The target is a C-type lectin domain-containing protein from Anura, the frogs and toads, and its sequence here may cover just one domain. The site combines one face of a helix with neighboring strands and loops, a surface rich in aromatic and other nonpolar side chains.

Target sequence: MLKVLGFLALLCMCLRAQSTENAKCDDLSGSCAVFSCGTRGSNGLPGRDGRDGKEGPKGEKGERGQKGEQGRSATSEVEVVKEHLKAVEKKLQLMQENFNKYNKILLFHGGKQVGEKVFVTNGHQENFESSQKSCKDAGGNLATPKNAAENIAVQEILNTKGESIKAFLGITDLQVEGIFKYLGEDKISFTNWNLGEPNNSKDNEDCVEIQDNGKWNDIPCSLLRLVICEF

Starting design, an 84-residue minibinder: SEESQLNAMIFLFRGMLDQAERSSSSSGSSSSRRMAREAEKMLDDVEEMFRVLRRSRDSSSSSSSSSSSSSSSRSSRRDRRRRR

Structure prediction before any mutation:
Amino acid sequence: MLKVLGFLALLCMCLRAQSTENAKCDDLSGSCAVFSCGTRGSNGLPGRDGRDGKEGPKGEKGERGQKGEQGRSATSEVEVVKEHLKAVEKKLQLMQENFNKYNKILLFHGGKQVGEKVFVTNGHQENFESSQKSCKDAGGNLATPKNAAENIAVQEILNTKGESIKAFLGITDLQVEGIFKYLGEDKISFTNWNLGEPNNSKDNEDCVEIQDNGKWNDIPCSLLRLVICEF
Amino acid sequence: SEESQLNAMIFLFRGMLDQAERSSSSSGSSSSRRMAREAEKMLDDVEEMFRVLRRSRDSSSSSSSSSSSSSSSRSSRRDRRRRR
Repeated sequence: MLKVLGFLALLCMCLRAQSTENAKCDDLSGSCAVFSCGTRGSNGLPGRDGRDGKEGPKGEKGERGQKGEQGRSATSEVEVVKEHLKAVEKKLQLMQENFNKYNKILLFHGGKQVGEKVFVTNGHQENFESSQKSCKDAGGNLATPKNAAENIAVQEILNTKGESIKAFLGITDLQVEGIFKYLGEDKISFTNWNLGEPNNSKDNEDCVEIQDNGKWNDIPCSLLRLVICEF
Repeated sequence: SEESQLNAMIFLFRGMLDQAERSSSSSGSSSSRRMAREAEKMLDDVEEMFRVLRRSRDSSSSSSSSSSSSSSSRSSRRDRRRRR
């Protein structure tokens, strides 16, 4: 909410500044026409010689209407910019309304929010490398529960997909066997291992899954598991 | 953050679209095709929101107003119409 209002204010300020500069330029370029009434000439003197014919009265000012026309032109351009601003503001308001609607759809259709994280699945099953890439390409990371509440949220997503569905977590011991780390290199702090896990009984169980009971197991990274990302 | 929520929406809606397209292709159900169209529309809306958000953030960097309309000349035909 506040960030959206700040965005609108910045956009309005930018559009307002552009409008002011345009009007200023138009006013400046019109100034020369205004001088016409003062440029009448010199005064040779001449006199009253046979030409009293009085062309002299010509110094009349017929220029009056020019100023108003320039003003109207500048005003017209300002009105065009104001209509553009209104259209943009309406579009941004519709975007905000759609954002709120789609956020409710996200949470209703199984997105789980815990604090500032949102856990969500795309419904696909993939191996670890492909799962990690799918989450990274979407601007997130593999689901990595850092506390019991996050672990429950991920478990709830699994349970919407059927019995015995499992997912990879963003935790491996690929660099040092037996030492599980987050993909960002930090040592893991929260764990929810199944009884007797991790056991690495086949030398290639370097990845971690979460099971439908919320417990963790070490598994081969080549298995196919539900893709769950965090954002 | 709104960016995190937009990314999550895109991820969900792409998954829904993929699922509906697979169902539509195998069964031909009109219900599955309607769901695919709805997911497509939601995805388009969210991707536009994301583009607007990124332009706003890029504009606030020091080099400026690249997101401002390039009022230069005829560009109006290009920038908006353009969706080309």

All structures here are predictions, and every outcome is computed from their interfaces rather than measured. The binder's first helix reaches from the target's helical Phe99 and Tyr102 across to its strand residues Val120 and Phe231, while the second lies along target Met95 and Tyr102. Each candidate mutates the template, meaning the best binder so far.

What does Gln5→Phe/Ala8→Ile/Met9→Tyr/Met42→Leu do? Binder Gln5, Met9 and Met42 line the target helix around Phe99 and Tyr102, and Ala8 sits against target Leu106, Val118 and Phe231.

Result: The candidate ranks far lower and cannot be placed reliably on the target. Larger side chains may crowd the interface, though no single mutation can be blamed.

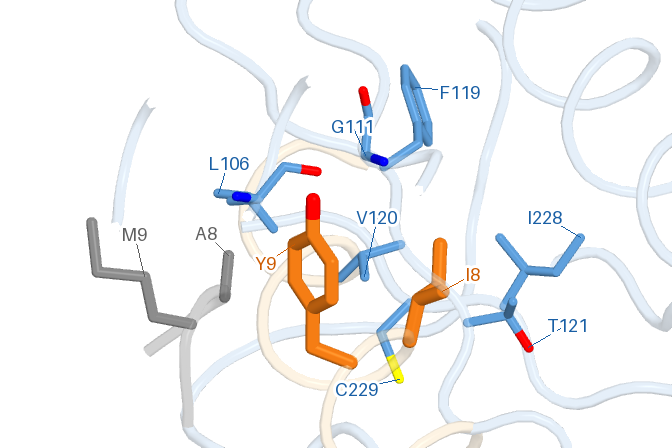
Met9→Tyr and Ala8→Ile overlaid on the template's pose, with old side chains gray, new ones orange, and target residues such as Leu106 and Val120 blue. Here and below, any dashes link polar atoms that lie close in one sampled model; the discussion ignores those that don't recur across predictions.

How does Glu2→Ser/Leu12→Phe/Phe13→Met/Arg22→Asn fare? Glu2 touches target Lys3 and Phe99, Leu12 meets target Leu106, His109 and Val120, Phe13 rests on target Tyr102 and Ile105, and Arg22 grazes target His124.

Result: It ranks about level, so the template stays. In a shifted pose, Phe12 keeps leucine's partners, Met13 retains only target Tyr102, Ser2 moves to target Met1, and Asn22 has no lasting partner. Binder Ala8 and Met9 lose target Leu106. Gains and losses may cancel.

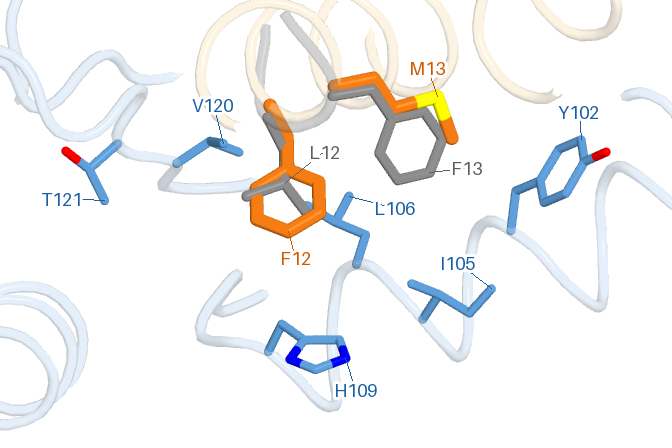
Leu12→Phe and Phe13→Met beside target Tyr102, Ile105, Leu106, His109 and Val120.

What about Gln5→Asn/Phe11→Trp/Arg22→Phe/Glu48→Met? Binder Phe11 nestles among target Val120, Thr121, Asn122, Ala138, Cys229 and Phe231, while Glu48 leans on target Met95.

Result: This one ranks worse. Trp11 adds target Val227 and Asn5 hydrogen-bonds to target Asn103, but the binder shifts. Its Asp18 stops packing against target His124, Met48 only brushes target Met95, and Phe22 finds no steady partner. The new contacts may not repay those disturbed.

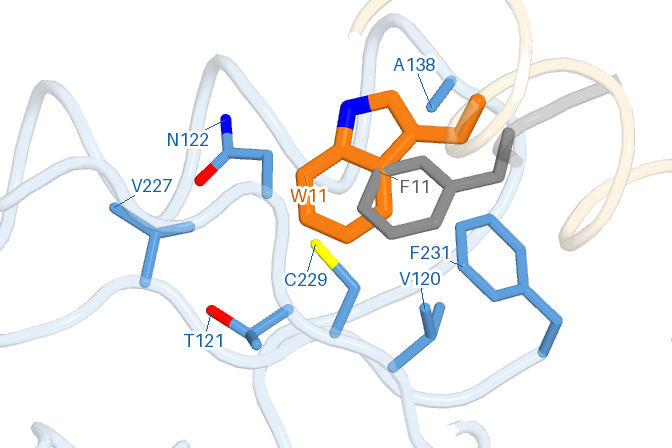
Phe11→Trp among target Val120, Val227, Cys229 and Phe231, with the old binder overlaid on the new pose.

Where does Glu2→Lys/Ala8→Lys/Phe11→Tyr/Met42→Leu land? Ala8 and Phe11 share target Phe231, while Glu2 and Met42 touch the target helix.

Result: Far lower, with no dependable binding pose. Burying a charge at position 8 or a hydroxyl at position 11 could be costly in such nonpolar surroundings.

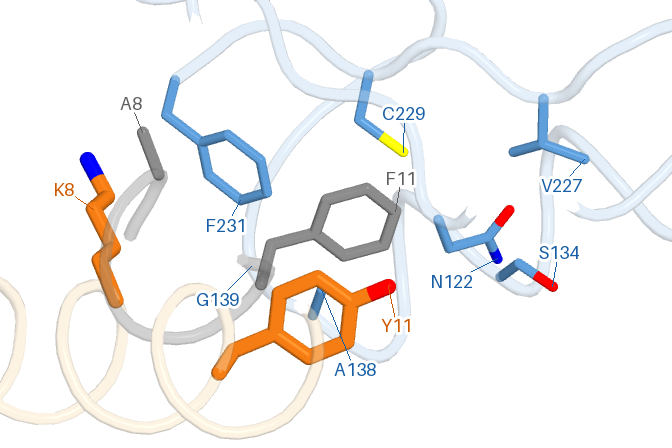
Phe11→Tyr and Ala8→Lys near target Asn122, Ala138, Cys229 and Phe231.

What does Glu2→Met do alone, replacing an acidic side chain next to target Lys3 and Phe99?

Result: The ranking hardly moves, and the template is kept. The pose adjusts, with Met2 against target Phe7 and Phe99, suggesting that glutamate's charge is dispensable.

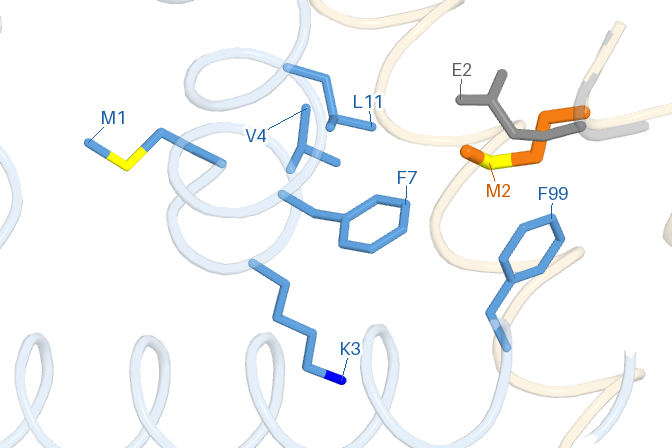
Glu2→Met with target Lys3, Phe7 and Phe99.

How does the complex respond to Glu2→Ile/Gly15→Asn/Met42→Leu/Met49→Asn? Gly15 skims target Asn122, and Met49 spans target Met95, Asn98, Phe99 and Tyr102.

Result: The set is predicted to destabilize the complex greatly, and no convincing pose emerges. Short, polar asparagine probably cannot replace methionine's broad nonpolar contact. However, Met42→Leu has now appeared in three heavy losses and is also a suspect.

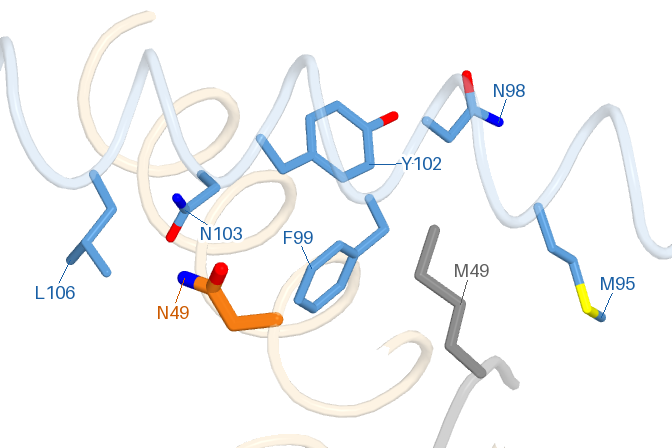
Met49→Asn overlaid on the template's pose beside target Met95, Asn98, Phe99 and Tyr102.

What happens when Gln5→Thr shortens a side chain resting on target Phe99?

Result: The candidate roughly ties and is not adopted. Thr5 still reaches the same ring, so glutamine's extra length seems unnecessary.

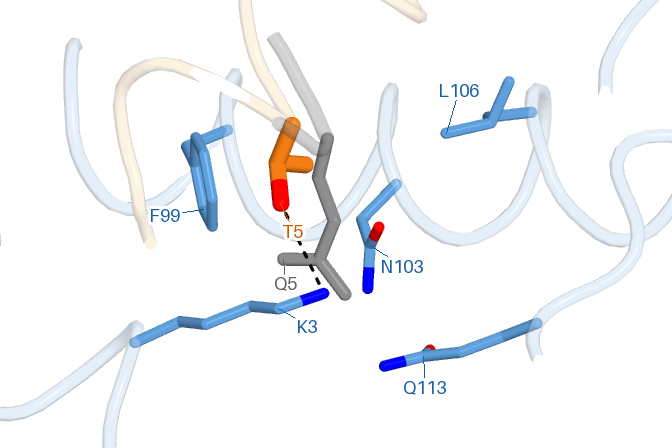
Gln5→Thr near target Phe99 and Asn103.

What comes of Val52→Glu, which puts a charge where valine touches target Met95?

Result: The ranking is much the same, and the template stands. In a shifted pose, Glu52 keeps that contact and forms a salt bridge with target Lys91. Water competes for charged groups, which may explain why the pair brings no clear gain.

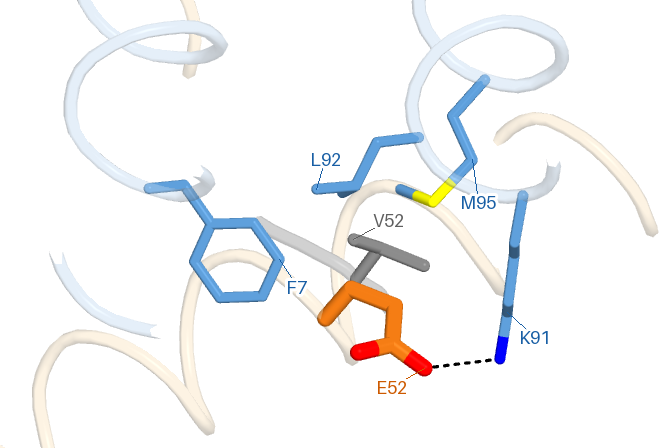
Val52→Glu with target Lys91 and Met95.

How does Ala8→Trp/Phe13→Met/Asp45→Val/Ser71→Asn compare? Ala8 faces the target strands, Phe13 and Asp45 both contact target Tyr102, the latter with a hydrogen bond, and Ser71 has no regular partner.

Result: It ranks much worse, and its placement is uncertain. Tryptophan may be too bulky for position 8, and valine's side chain cannot supply the hydrogen bond. Either could contribute.

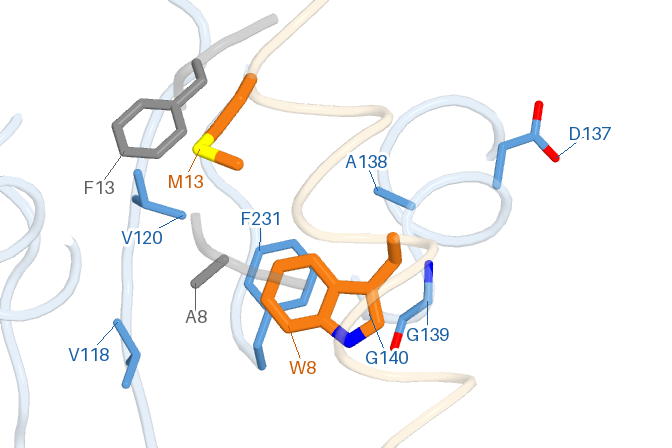
Ala8→Trp and Phe13→Met overlaid on the template's pose, with target Val118, Val120 and Phe231.

What follows from Leu6→Gln, a polar replacement for another neighbor of target Phe99?

Result: This single mutation ranks far lower. Gln6 loses hold of the target and the binder shifts, gaining a hydrogen bond from its Arg22 to target His124. Leucine's nonpolar contact with the ring appears to be worth much more than that bond.

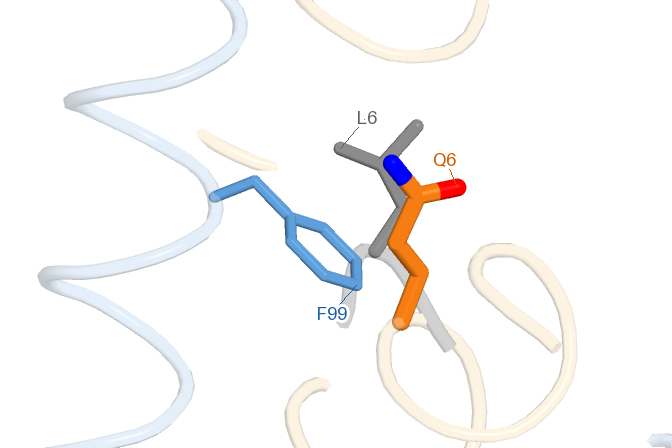
Leu6→Gln beside target Phe99, with the old binder overlaid on the new pose.

What is the effect of Phe11→Ala/Phe13→Glu/Asp18→Ala/Glu48→Leu? The two binder rings cover the target's strands and helix respectively, Asp18 hydrogen-bonds to target His124, and Glu48 meets target Met95.

Result: Strong destabilization is predicted, without a trustworthy pose. Stripping away both aromatic rings is a plausible cause, though the other mutations may share the blame.

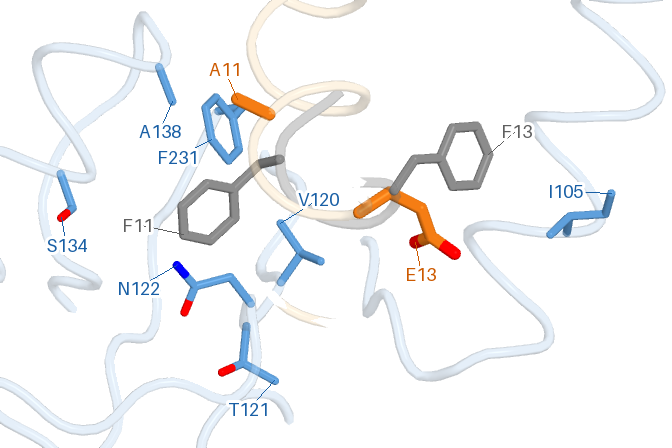
Phe11→Ala and Phe13→Glu overlaid on the template's pose near target Ile105, Val120 and Phe231.

How does Asn7→Arg fare, lengthening a side chain that touches target Phe231?

Result: It ranks higher and becomes the template. The pose shifts, and Arg7 contacts both Phe231 and Gly139 of the target. Its longer reach probably extends the packing onto that loop, and no salt bridge appears.

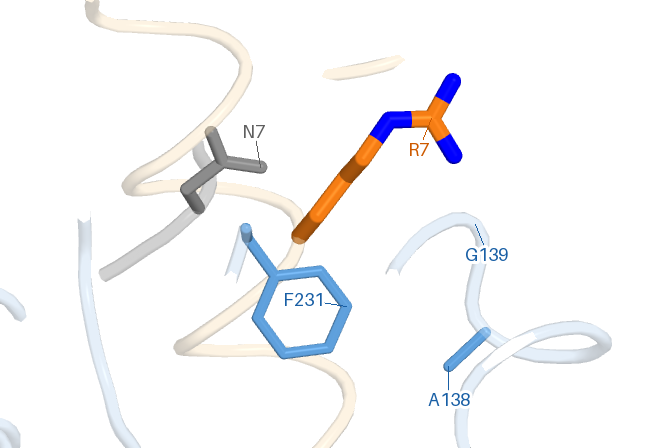
Asn7→Arg by target Ala138, Gly139 and Phe231, with the old binder overlaid on the new pose.

With Arg7 in place, what does Gln5→Met/Arg34→Gln/Lys41→Phe/Val46→Gln do? Gln5 touches target Phe99 and Val46 touches target Tyr102, while the other two make no consistent contact.

Result: The candidate ranks far worse. Met5 adds target Tyr102 and Asn103, but Gln46 disengages. Binder Leu6 slides from target Phe99 to Tyr102, and binder Met9 loses target Phe99 and Asn103. This disturbed packing along the helix may explain the drop.

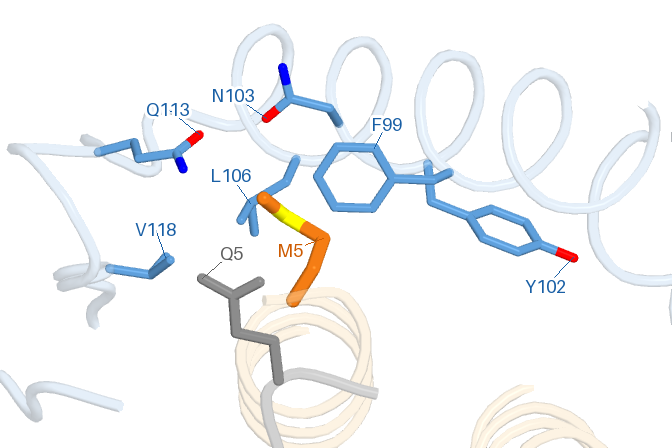
Gln5→Met near target Phe99, Tyr102 and Asn103, with the old binder overlaid on the new pose.

Where does Ser4→Asn/Gln5→Thr/Leu12→Phe/Ser66→Glu rank? In this template, Ser4 touches target Phe231 and hydrogen-bonds to its backbone. Gln5 meets target Phe99, Leu12 meets target Leu106, His109 and Val120, and Ser66 sits in a loop without steady target contact.

Result: The set is predicted to stabilize the complex, and all four mutations enter the template. Asn4, Thr5 and Phe12 keep their predecessors' packing partners, although the hydrogen bond goes and binder Ala8 and Met9 lose target Leu106. Phe12 may fill its space more fully, but it appeared earlier in a level candidate, as did Thr5, so the contacts leave the gain unexplained.

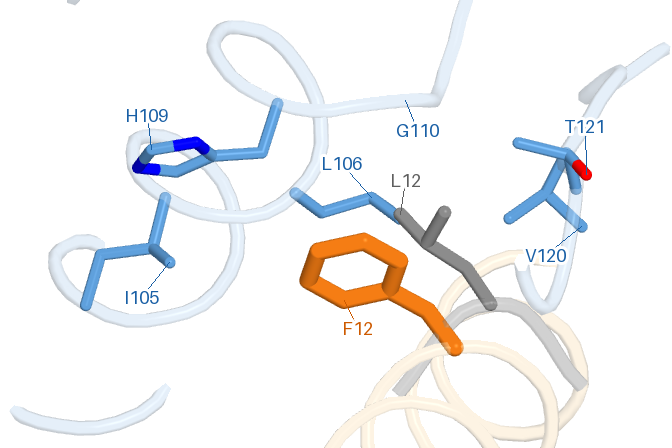
Leu12→Phe with target Leu106, His109 and Val120.

What does Leu53→Val change, at a second-helix position with no persistent target contact?

Result: Very little in the ranking, so leucine stays. Val53 does not engage the target either, which probably explains the tie.

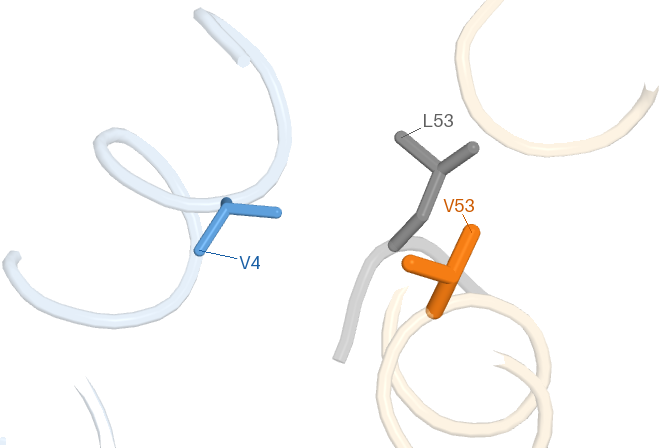
Leu53→Val with target Val4, the old binder overlaid on the new pose.

The best design carries Ser4→Asn/Gln5→Thr/Asn7→Arg/Leu12→Phe/Ser66→Glu. It ranks far higher than the start, and its interface is predicted with confidence.

Final sequence: SEENTLRAMIFFFRGMLDQAERSSSSSGSSSSRRMAREAEKMLDDVEEMFRVLRRSRDSSSSSSSESSSSSSSRSSRRDRRRRR

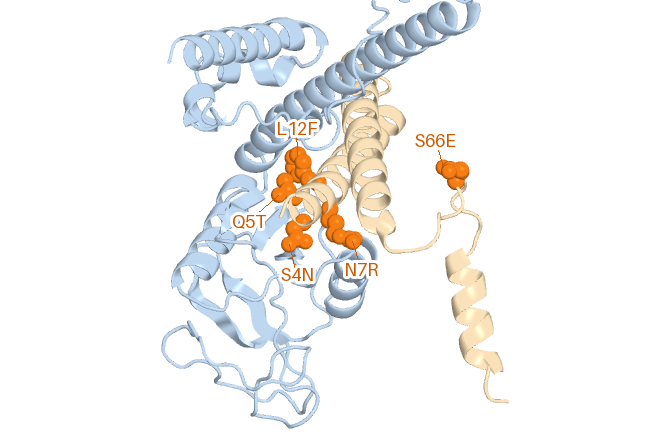
The whole final complex, with the target pale blue, the binder pale orange, and side chains that differ from the start as orange spheres.

For this target, the predictions favor a largely nonpolar binder face covering both helix and strands. Against the helix, binder Leu6, Met9 and Met49 surround target Phe99, while binder Phe13, Met42 and Val46 gather around target Tyr102, to which binder Asp45 adds a hydrogen bond. Leu6 has the most direct evidence for staying nonpolar. Toward the strands, the favored binder pattern is a small Ala8, an aromatic Phe11, a large nonpolar residue at 12 and a long Arg7, the only mutation to improve the ranking alone.

Binder positions 2, 5, 52 and 53 each tolerate the single substitution tried. The predictions argue against glutamine at 6 and, less certainly because the mutations come in groups, against bulk or charge at 8, replacing Phe11 or Met42, and polar residues at 46 or 49. They favor preserving the nonpolar fit over adding a hydrogen bond or salt bridge at its edge.